# Shaping a helical minibinder against HB from Eubacteriales

The starting design is a 64-residue minibinder that lays two helices across a helical surface of its target, HB from Eubacteriales, and reaches the neighboring strands and loops.

Target sequence: MNKTELIAAVAEDVGVGKKDTEQVLNAFFSTVQETLKQNDKVQIPGFGSFEVRERAARTGRNPHTGETIEIAAAKVPAFKPEKGLKDAIQ

Starting binder: SNKEEQERALYELLQKSQAKAYKSIYEEAEKEGYSEGTVKKKIEAADKIFAKLFKDMVEPIKNQ

Modelled complex:
């Protein structure tokens, strides 16, 4: 299911137009993104949470030259599912 | 501290999302020149979606 199909499914479920549904969904995801930018979690009870995880800086090797390279620390968005969602898909 | 905290967090997420949706509708209306009737219909559609989300996501927490 891509974004267009998700919008259509939500629009049908609620009984509203697809364009209006897209606008609301974009607002919802924008709220999630802004919350994560503030280093806060988005907790959705019974489903899961969105959070930011940090990966430490590390060293690696260039496979072409064999040279040691430095890999910078990074922030990575992640989803932590709750039991309710895990159970629902069984 | 569990049910009340979960309810508050979800309520805040939905309220912030709703405020963003309204802002987006009004910004689009200014840019595109929508009539007052068109804006009202878009607000009503957003209200329906958020009303369903509040009912389906928040009310079960209250009743648990």
């Amino acid at each position: 299911m891509n974004k267009t199909e998700l919008i259509a499914a939500v629009a049908e479920d609620v009984g509203v137009g697809k364009k209006d549904t897209e606008q609301v969904l974009n607002a919802f995801f924008s709220t999630v993104q802004e919350t994560l930018k503030q280093n806060d979690k988005v907790q959705i009870p019974g489903f899961g949470s969105f959070e930011v995880r940090e990966r430490a800086a590390r060293t690696g090797r260039n496979p072409h030259t064999g040279e040691t390279i430095e890999i910078a620390a990074a922030k990575v968005p992640a989803f932590k599912p709750e039991k309710g969602l895990k159970d629902a898909i069984q | 501290s569990n049910k009340e905290e979960q309810e508050r967090a979800l309520y805040e997420l939905l309220q912030k999302s709703q405020a963003k949706a309204y802002k987006s509708i009004y910004e689009e209306a200014e840019k595109e020149g929508y009539s007052e009737g068109t804006v009202k219909k878009k607000i009503e559609a957003a209200d329906k979606i958020f009303a369903k989300l509040f009912k389906d996501m928040v009310e079960p927490i209250k009743n648990q």

On the binder's first helix, Gln6 and Leu10 rest on target Pro45, Leu13 and Ser17 meet target Phe28, and Lys20 and Glu28 pair with target Glu34 and Lys19, respectively. On the second, Ile49 nestles among target valines, Lys42 and Lys52 form salt bridges to target Asp20 and Asp13, and Met57 and Ile61 cover target Ile44 and Pro45.

Every structure and outcome here reflects a computational prediction of the interface, with nothing measured at the bench. Each variant is compared with the current lead, meaning the best design so far.

## Facing the target's helices

Swapping binder isoleucine 25 to leucine makes predicted binding much weaker. Ile25 only grazes target Gln23, yet the leucine variant cannot be placed reliably on the target. That faint contact does not explain so large a loss.

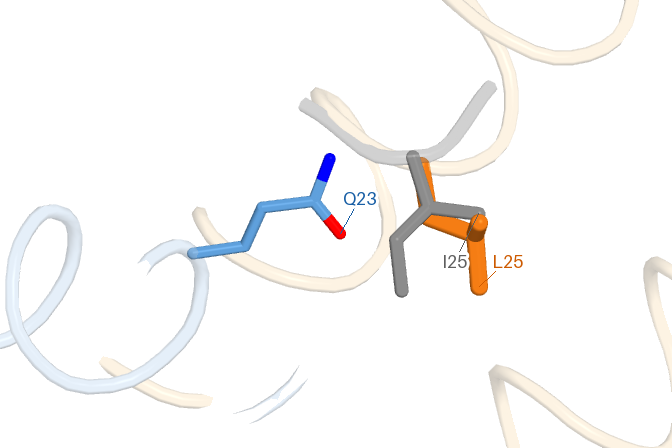
Binder isoleucine 25 (gray) to leucine (orange), with target Gln23 (blue). Each close-up shows one of several predicted models, with close polar atoms joined by dashes; the description keeps to bonds found in a majority of the models.

Changing binder isoleucine 49 to tryptophan is expected to reduce affinity sharply. Ile49 fits among target Val14, Val16, Thr21 and Val24, whereas tryptophan leaves no dependable docking arrangement. Its double ring is probably too large for this patch.

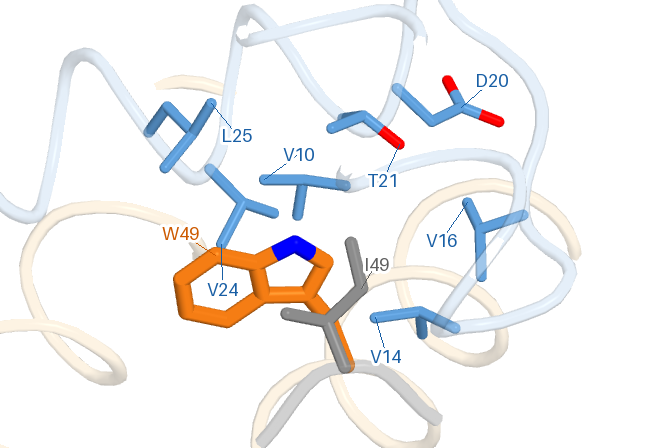
Binder isoleucine 49 to tryptophan, with target Val14, Val16, Thr21 and Val24.

With binder isoleucine 49 to phenylalanine, the predicted effect is strongly negative. The fit against the same target valines again gives way to an uncertain placement. Phenylalanine is amply hydrophobic, so its rigid, flat shape is the likelier problem.

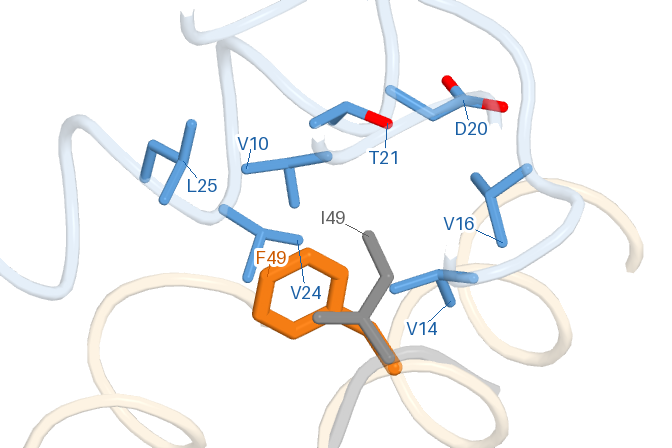
Binder isoleucine 49 to phenylalanine, among target Val14, Val16, Thr21 and Val24.

Binder serine 17 to asparagine is predicted to impair binding severely. Serine lies against target Phe28 and hydrogen bonds to target Thr31, while the variant has no well-defined bound position. Asparagine can also form hydrogen bonds, but may lack room here.

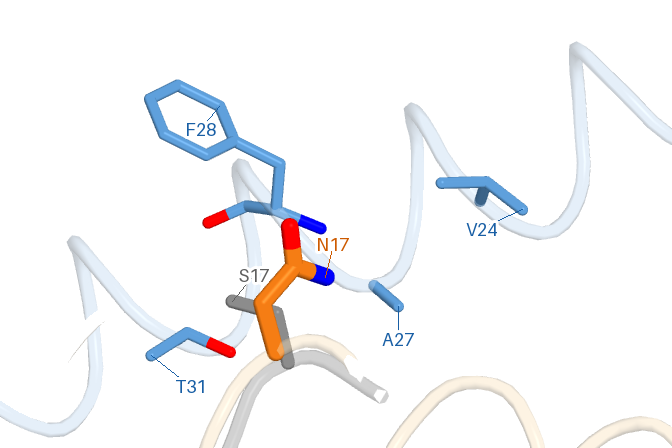
Binder serine 17 to asparagine, beside target Phe28 and Thr31.

Predicted binding is far weaker for binder isoleucine 25 to threonine. A complex with a light touch on target Gln23 becomes one that cannot be modelled with confidence. Threonine keeps isoleucine's branching near the backbone and leucine keeps its greasiness, so neither property alone appears sufficient.

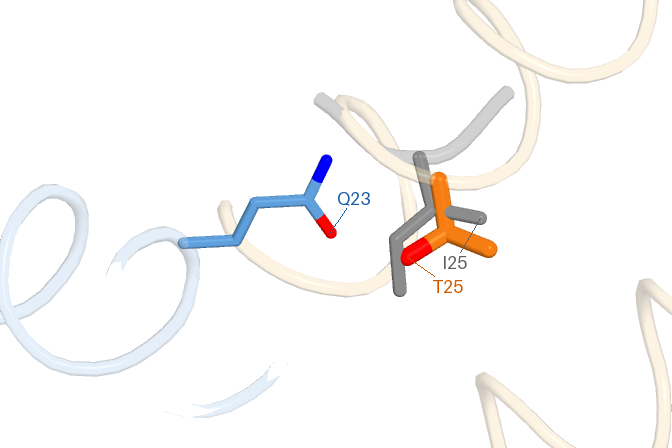
Binder isoleucine 25 to threonine, near target Gln23.

## The target's Pro45 loop and Asp20

Swapping binder proline 60 to leucine is expected to enhance affinity. Proline has no consistent target contact, but leucine reaches target Gly46. Binder Met57 also picks up target Phe47, while binder Leu13 loses target Phe28. Leucine offers more nonpolar surface and restores a backbone NH, which may steady the helix. This variant becomes the current lead.

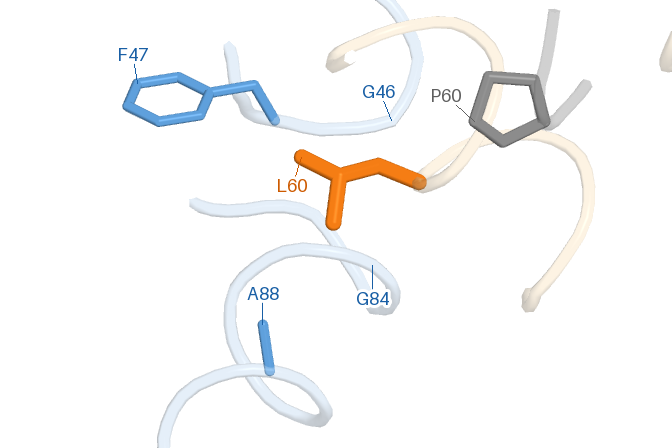
Binder proline 60 to leucine, with the old binder overlaid on the new pose near target Gly46 and Phe47.

For binder lysine 41 to arginine, the predicted effect is positive. Lysine has no regular partner on the target, whereas arginine forms a salt bridge with target Asp20. Its longer reach and broad charged group plausibly suit that carboxylate. Arg41 joins Leu60 in the current lead.

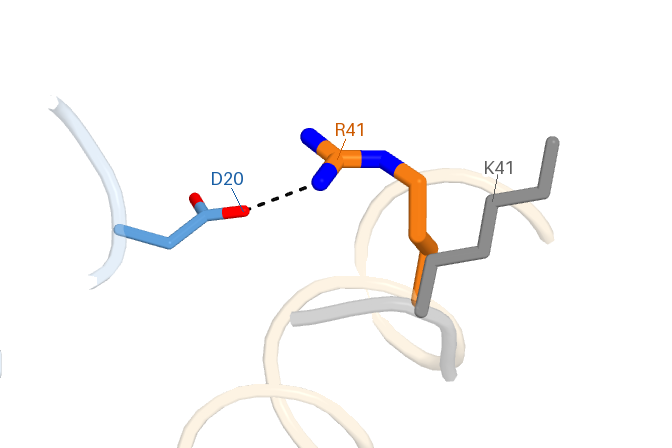
Binder lysine 41 to arginine, with target Asp20.

Two binder swaps together, glutamine 6 to phenylalanine and serine 17 to lysine, make predicted binding much weaker. Gln6 rests on target Pro45 and Ser17 on target Phe28 in the lead, but the variant finds no convincing placement. Crowding at position 17 would fit the asparagine result, although either swap could be responsible.

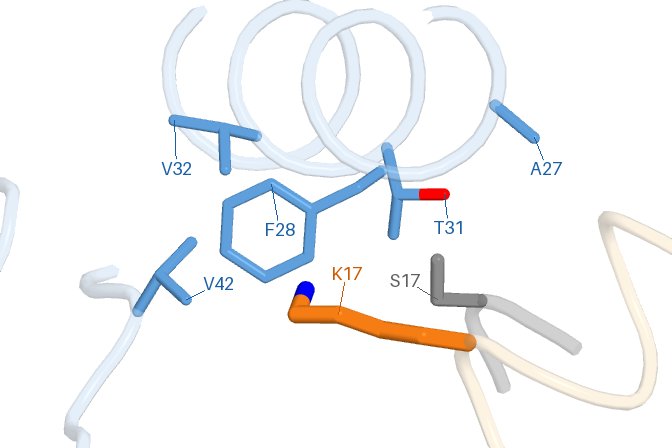
Binder serine 17 to lysine, with target Ala27, Phe28 and Thr31.

Binder glutamine 64 to isoleucine is expected to reduce affinity greatly. The terminal glutamine lies against target Gly46, while isoleucine only skims target Gly46, Glu82 and Gly84. A branched hydrophobe may suit this loop-rich edge poorly, though the size of the loss is hard to explain from contacts.

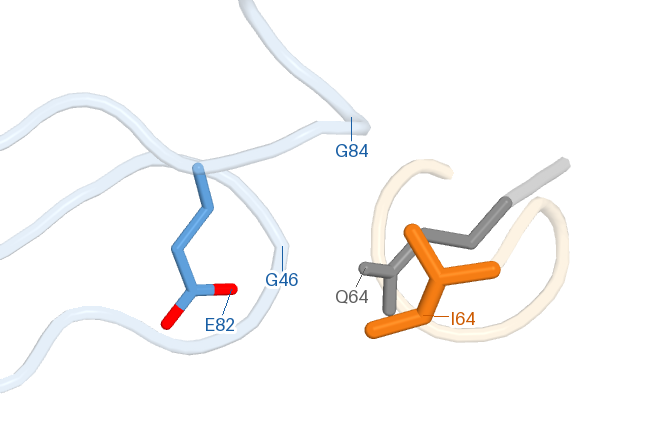
Binder glutamine 64 to isoleucine, near target Gly46, Glu82 and Gly84.

Changing binder leucine 60 to serine is predicted to impair binding. In the current lead, leucine covers target Gly46 and Phe47, whereas serine merely brushes target Pro45 and Gly46. Binder Met57 loses target Phe47, and binder Leu13 regains target Phe28. Serine also has a backbone NH, so leucine's benefit probably goes beyond removing proline to include its own packing.

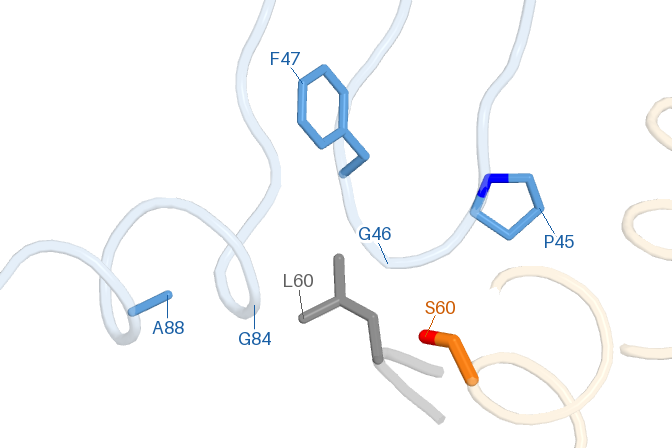
Binder leucine 60 to serine, with target Pro45, Gly46 and Phe47.

## Along the target helix from Asp20 to Glu34

Predicted binding is weaker with binder leucine 13 to tyrosine. Leucine contacts target Val42. Tyrosine keeps that contact, adds target Phe28 and Thr31, and hydrogen bonds to the Phe28 backbone, while binder Leu53 also reaches Phe28. The added contacts do not account for the result, but accommodating a large ring with a polar tip may cost more than it returns.

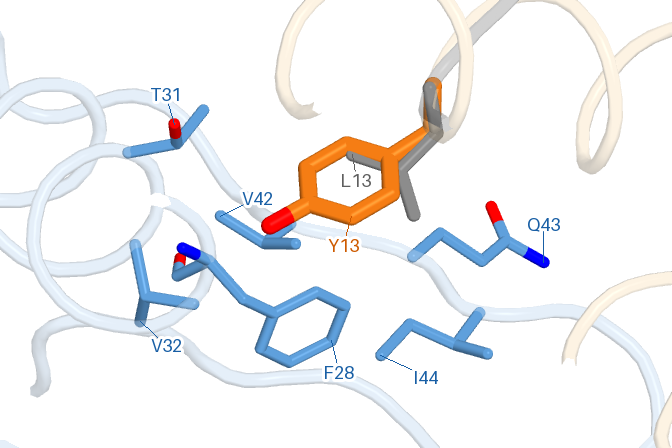
Binder leucine 13 to tyrosine, with target Phe28, Thr31 and Val42.

Pairing binder lysine 20 to methionine with isoleucine 49 to methionine has a strongly negative predicted effect. Position 20 trades a contact with target Ser30 and a salt bridge to target Glu34 for a contact with target Ala27. Met49 keeps isoleucine's partners and adds target Asp20. Elsewhere, binder Lys52 gains packing against target Asp13, but binder Lys48 leaves target Val16 and binder Leu60 leaves target Gly46 and Phe47. The lost charge pair is a reasonable suspect, though neither swap is tested alone.

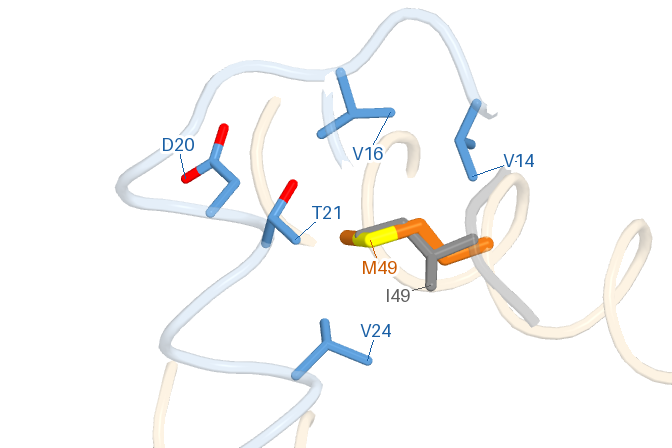
Binder isoleucine 49 to methionine, among target Val14, Val16, Asp20, Thr21 and Val24.

Binder isoleucine 25 to methionine, combined with leucine 53 to phenylalanine, is predicted to improve binding. Where isoleucine hardly meets target Gln23, methionine lies against both Asp20 and Gln23. Phe53 reaches target Leu25, whereas Leu53 has no lasting contact. Binder Lys42 also gains packing against target Asp20 and a hydrogen bond to target Gln23. Both new side chains seem to span gaps, so the credit stays with the pair, and both enter the current lead.

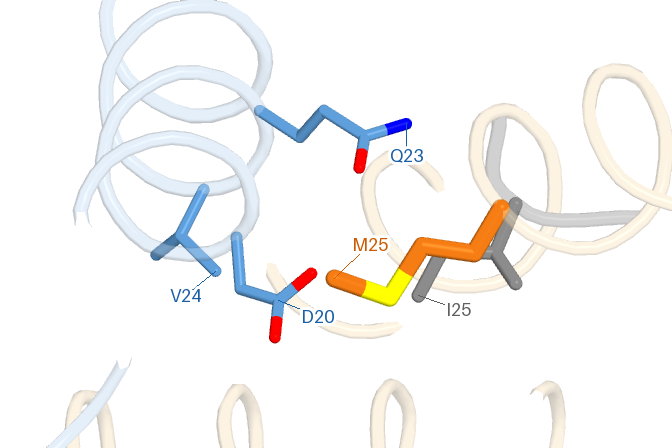
Binder isoleucine 25 to methionine, with target Asp20, Gln23 and Val24.

## The binder's second helix and the loop before it

Swapping binder isoleucine 49 to leucine leaves predicted binding about the same. Leucine meets the same target residues, Val14, Val16, Thr21 and Val24, and binder Phe53 additionally touches target Phe28. The patch apparently accepts either branching pattern at this size. The current lead keeps isoleucine.

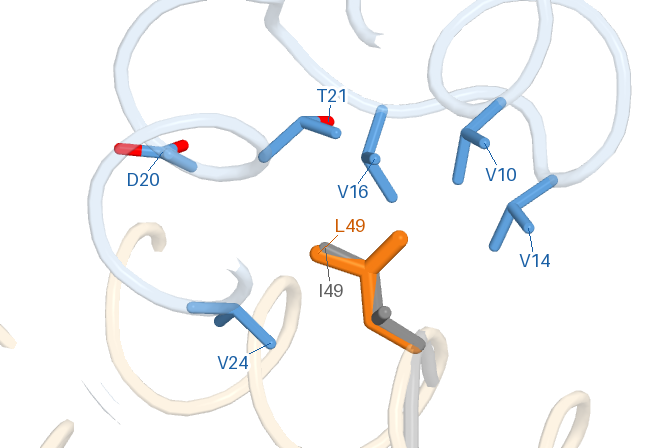
Binder isoleucine 49 to leucine, with target Val14, Val16, Thr21 and Val24.

Binder alanine 46 to isoleucine is expected to reduce affinity substantially. Alanine scarcely reaches target Val24, and isoleucine makes a fuller contact. However, binder Met25 loses target Asp20 and Gln23, and binder Lys42 loses its packing against Asp20. The extra bulk may wedge these neighbors away from the target.

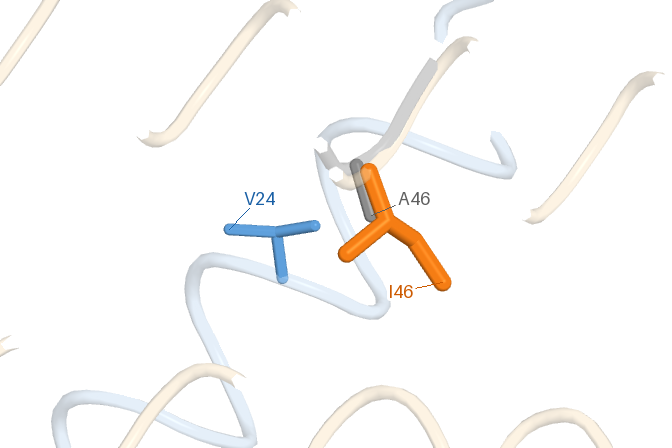
Binder alanine 46 to isoleucine, beside target Val24.

The predicted effect of binder aspartate 47 to asparagine is essentially neutral. Neither side chain engages the target consistently, which suggests this charge matters little to the interface. Aspartate stays.

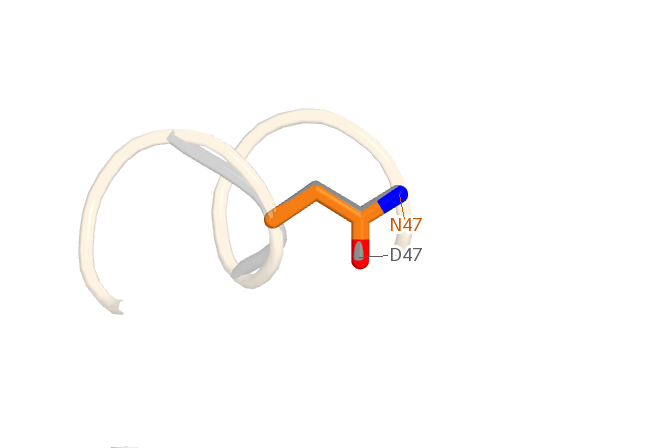
Binder aspartate 47 to asparagine, with no target residue near enough to draw.

Changing binder tyrosine 34 to phenylalanine leaves expected affinity roughly unchanged. This loop residue has no sustained target contact with or without its hydroxyl, and the current lead retains tyrosine.

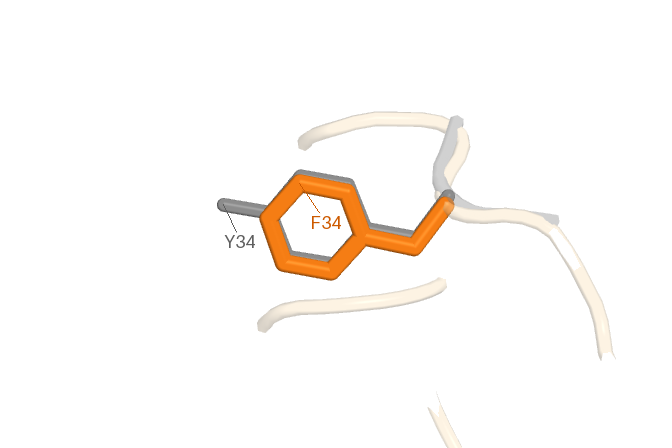
Binder tyrosine 34 to phenylalanine, with no target residue within drawing range.

Binder lysine 42 to glutamate makes predicted binding far weaker. Lysine lies against target Asp20, forms a salt bridge with it and hydrogen bonds to target Gln23. With glutamate, no trustworthy complex emerges, probably because attraction to Asp20 turns into repulsion.

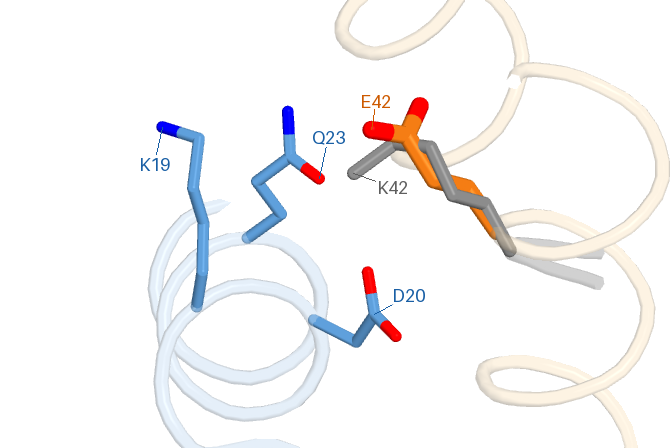
Binder lysine 42 to glutamate, with target Lys19, Asp20 and Gln23.

Swapping binder alanine 46 to histidine is predicted to impair binding greatly. In place of alanine's slight touch on target Val24, histidine contacts target Asp20, Gln23 and Val24 and hydrogen bonds to Gln23. Binder Lys48 gains target Val14, but binder Met25 loses target Asp20 and Gln23, and binder Ser17 loses its hydrogen bond to the target Phe28 backbone. Histidine and isoleucine differ chemically yet both cost Met25 its contacts, which points to size as the problem.

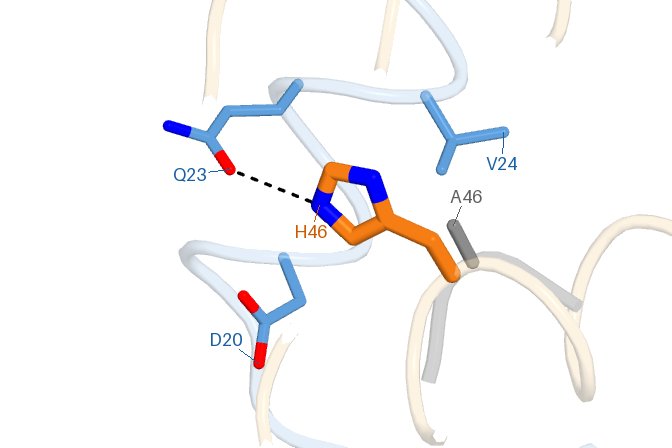
Binder alanine 46 to histidine, with target Asp20, Gln23 and Val24.

## The interface as a whole

The best design carries four binder swaps: isoleucine 25 to methionine, lysine 41 to arginine, leucine 53 to phenylalanine and proline 60 to leucine. Its predicted binding is much stronger than the starting design's, and its interface is modelled with confidence.

Final binder: SNKEEQERALYELLQKSQAKAYKSMYEEAEKEGYSEGTVKRKIEAADKIFAKFFKDMVELIKNQ

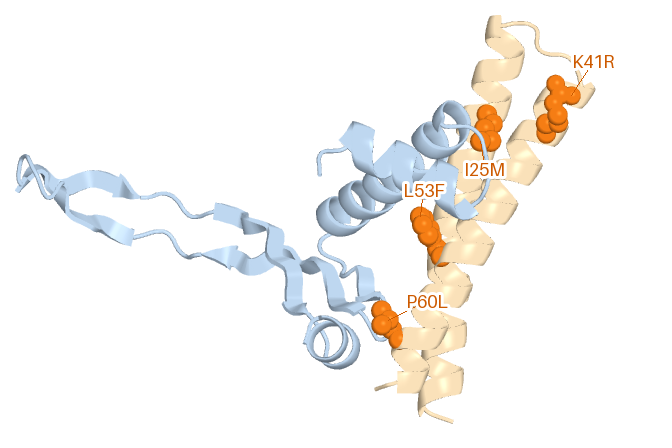
The final complex, with the target pale blue, the binder pale orange and side chains that differ from the start as orange spheres.

Against this target, the predictions favor a medium aliphatic side chain, isoleucine or leucine, at binder position 49, where it meets the target's valine patch. Binder positions 17 and 46 do best kept small, as serine and alanine. Binder Met25 and Phe53 are favored as a pair along the target helix, while binder Leu60 and Gln64 cover the loop at target Gly46.

The predictions also favor positive charge opposite target Asp20, especially binder Lys42. Arginine is preferred at binder position 41, although its salt bridge is not among the final model's steady contacts. Binder Lys20 and Lys52 keep their pairings with target Glu34 and Asp13, but neither is tested alone.

The binder changes the predictions disfavor are aromatic rings at 49, added bulk at 17 or 46, an acid at 42, tyrosine at 13, leucine or threonine at 25, serine at 60 and isoleucine at 64. A larger side chain looks most useful where it closes a gap without pushing its neighbors off the target.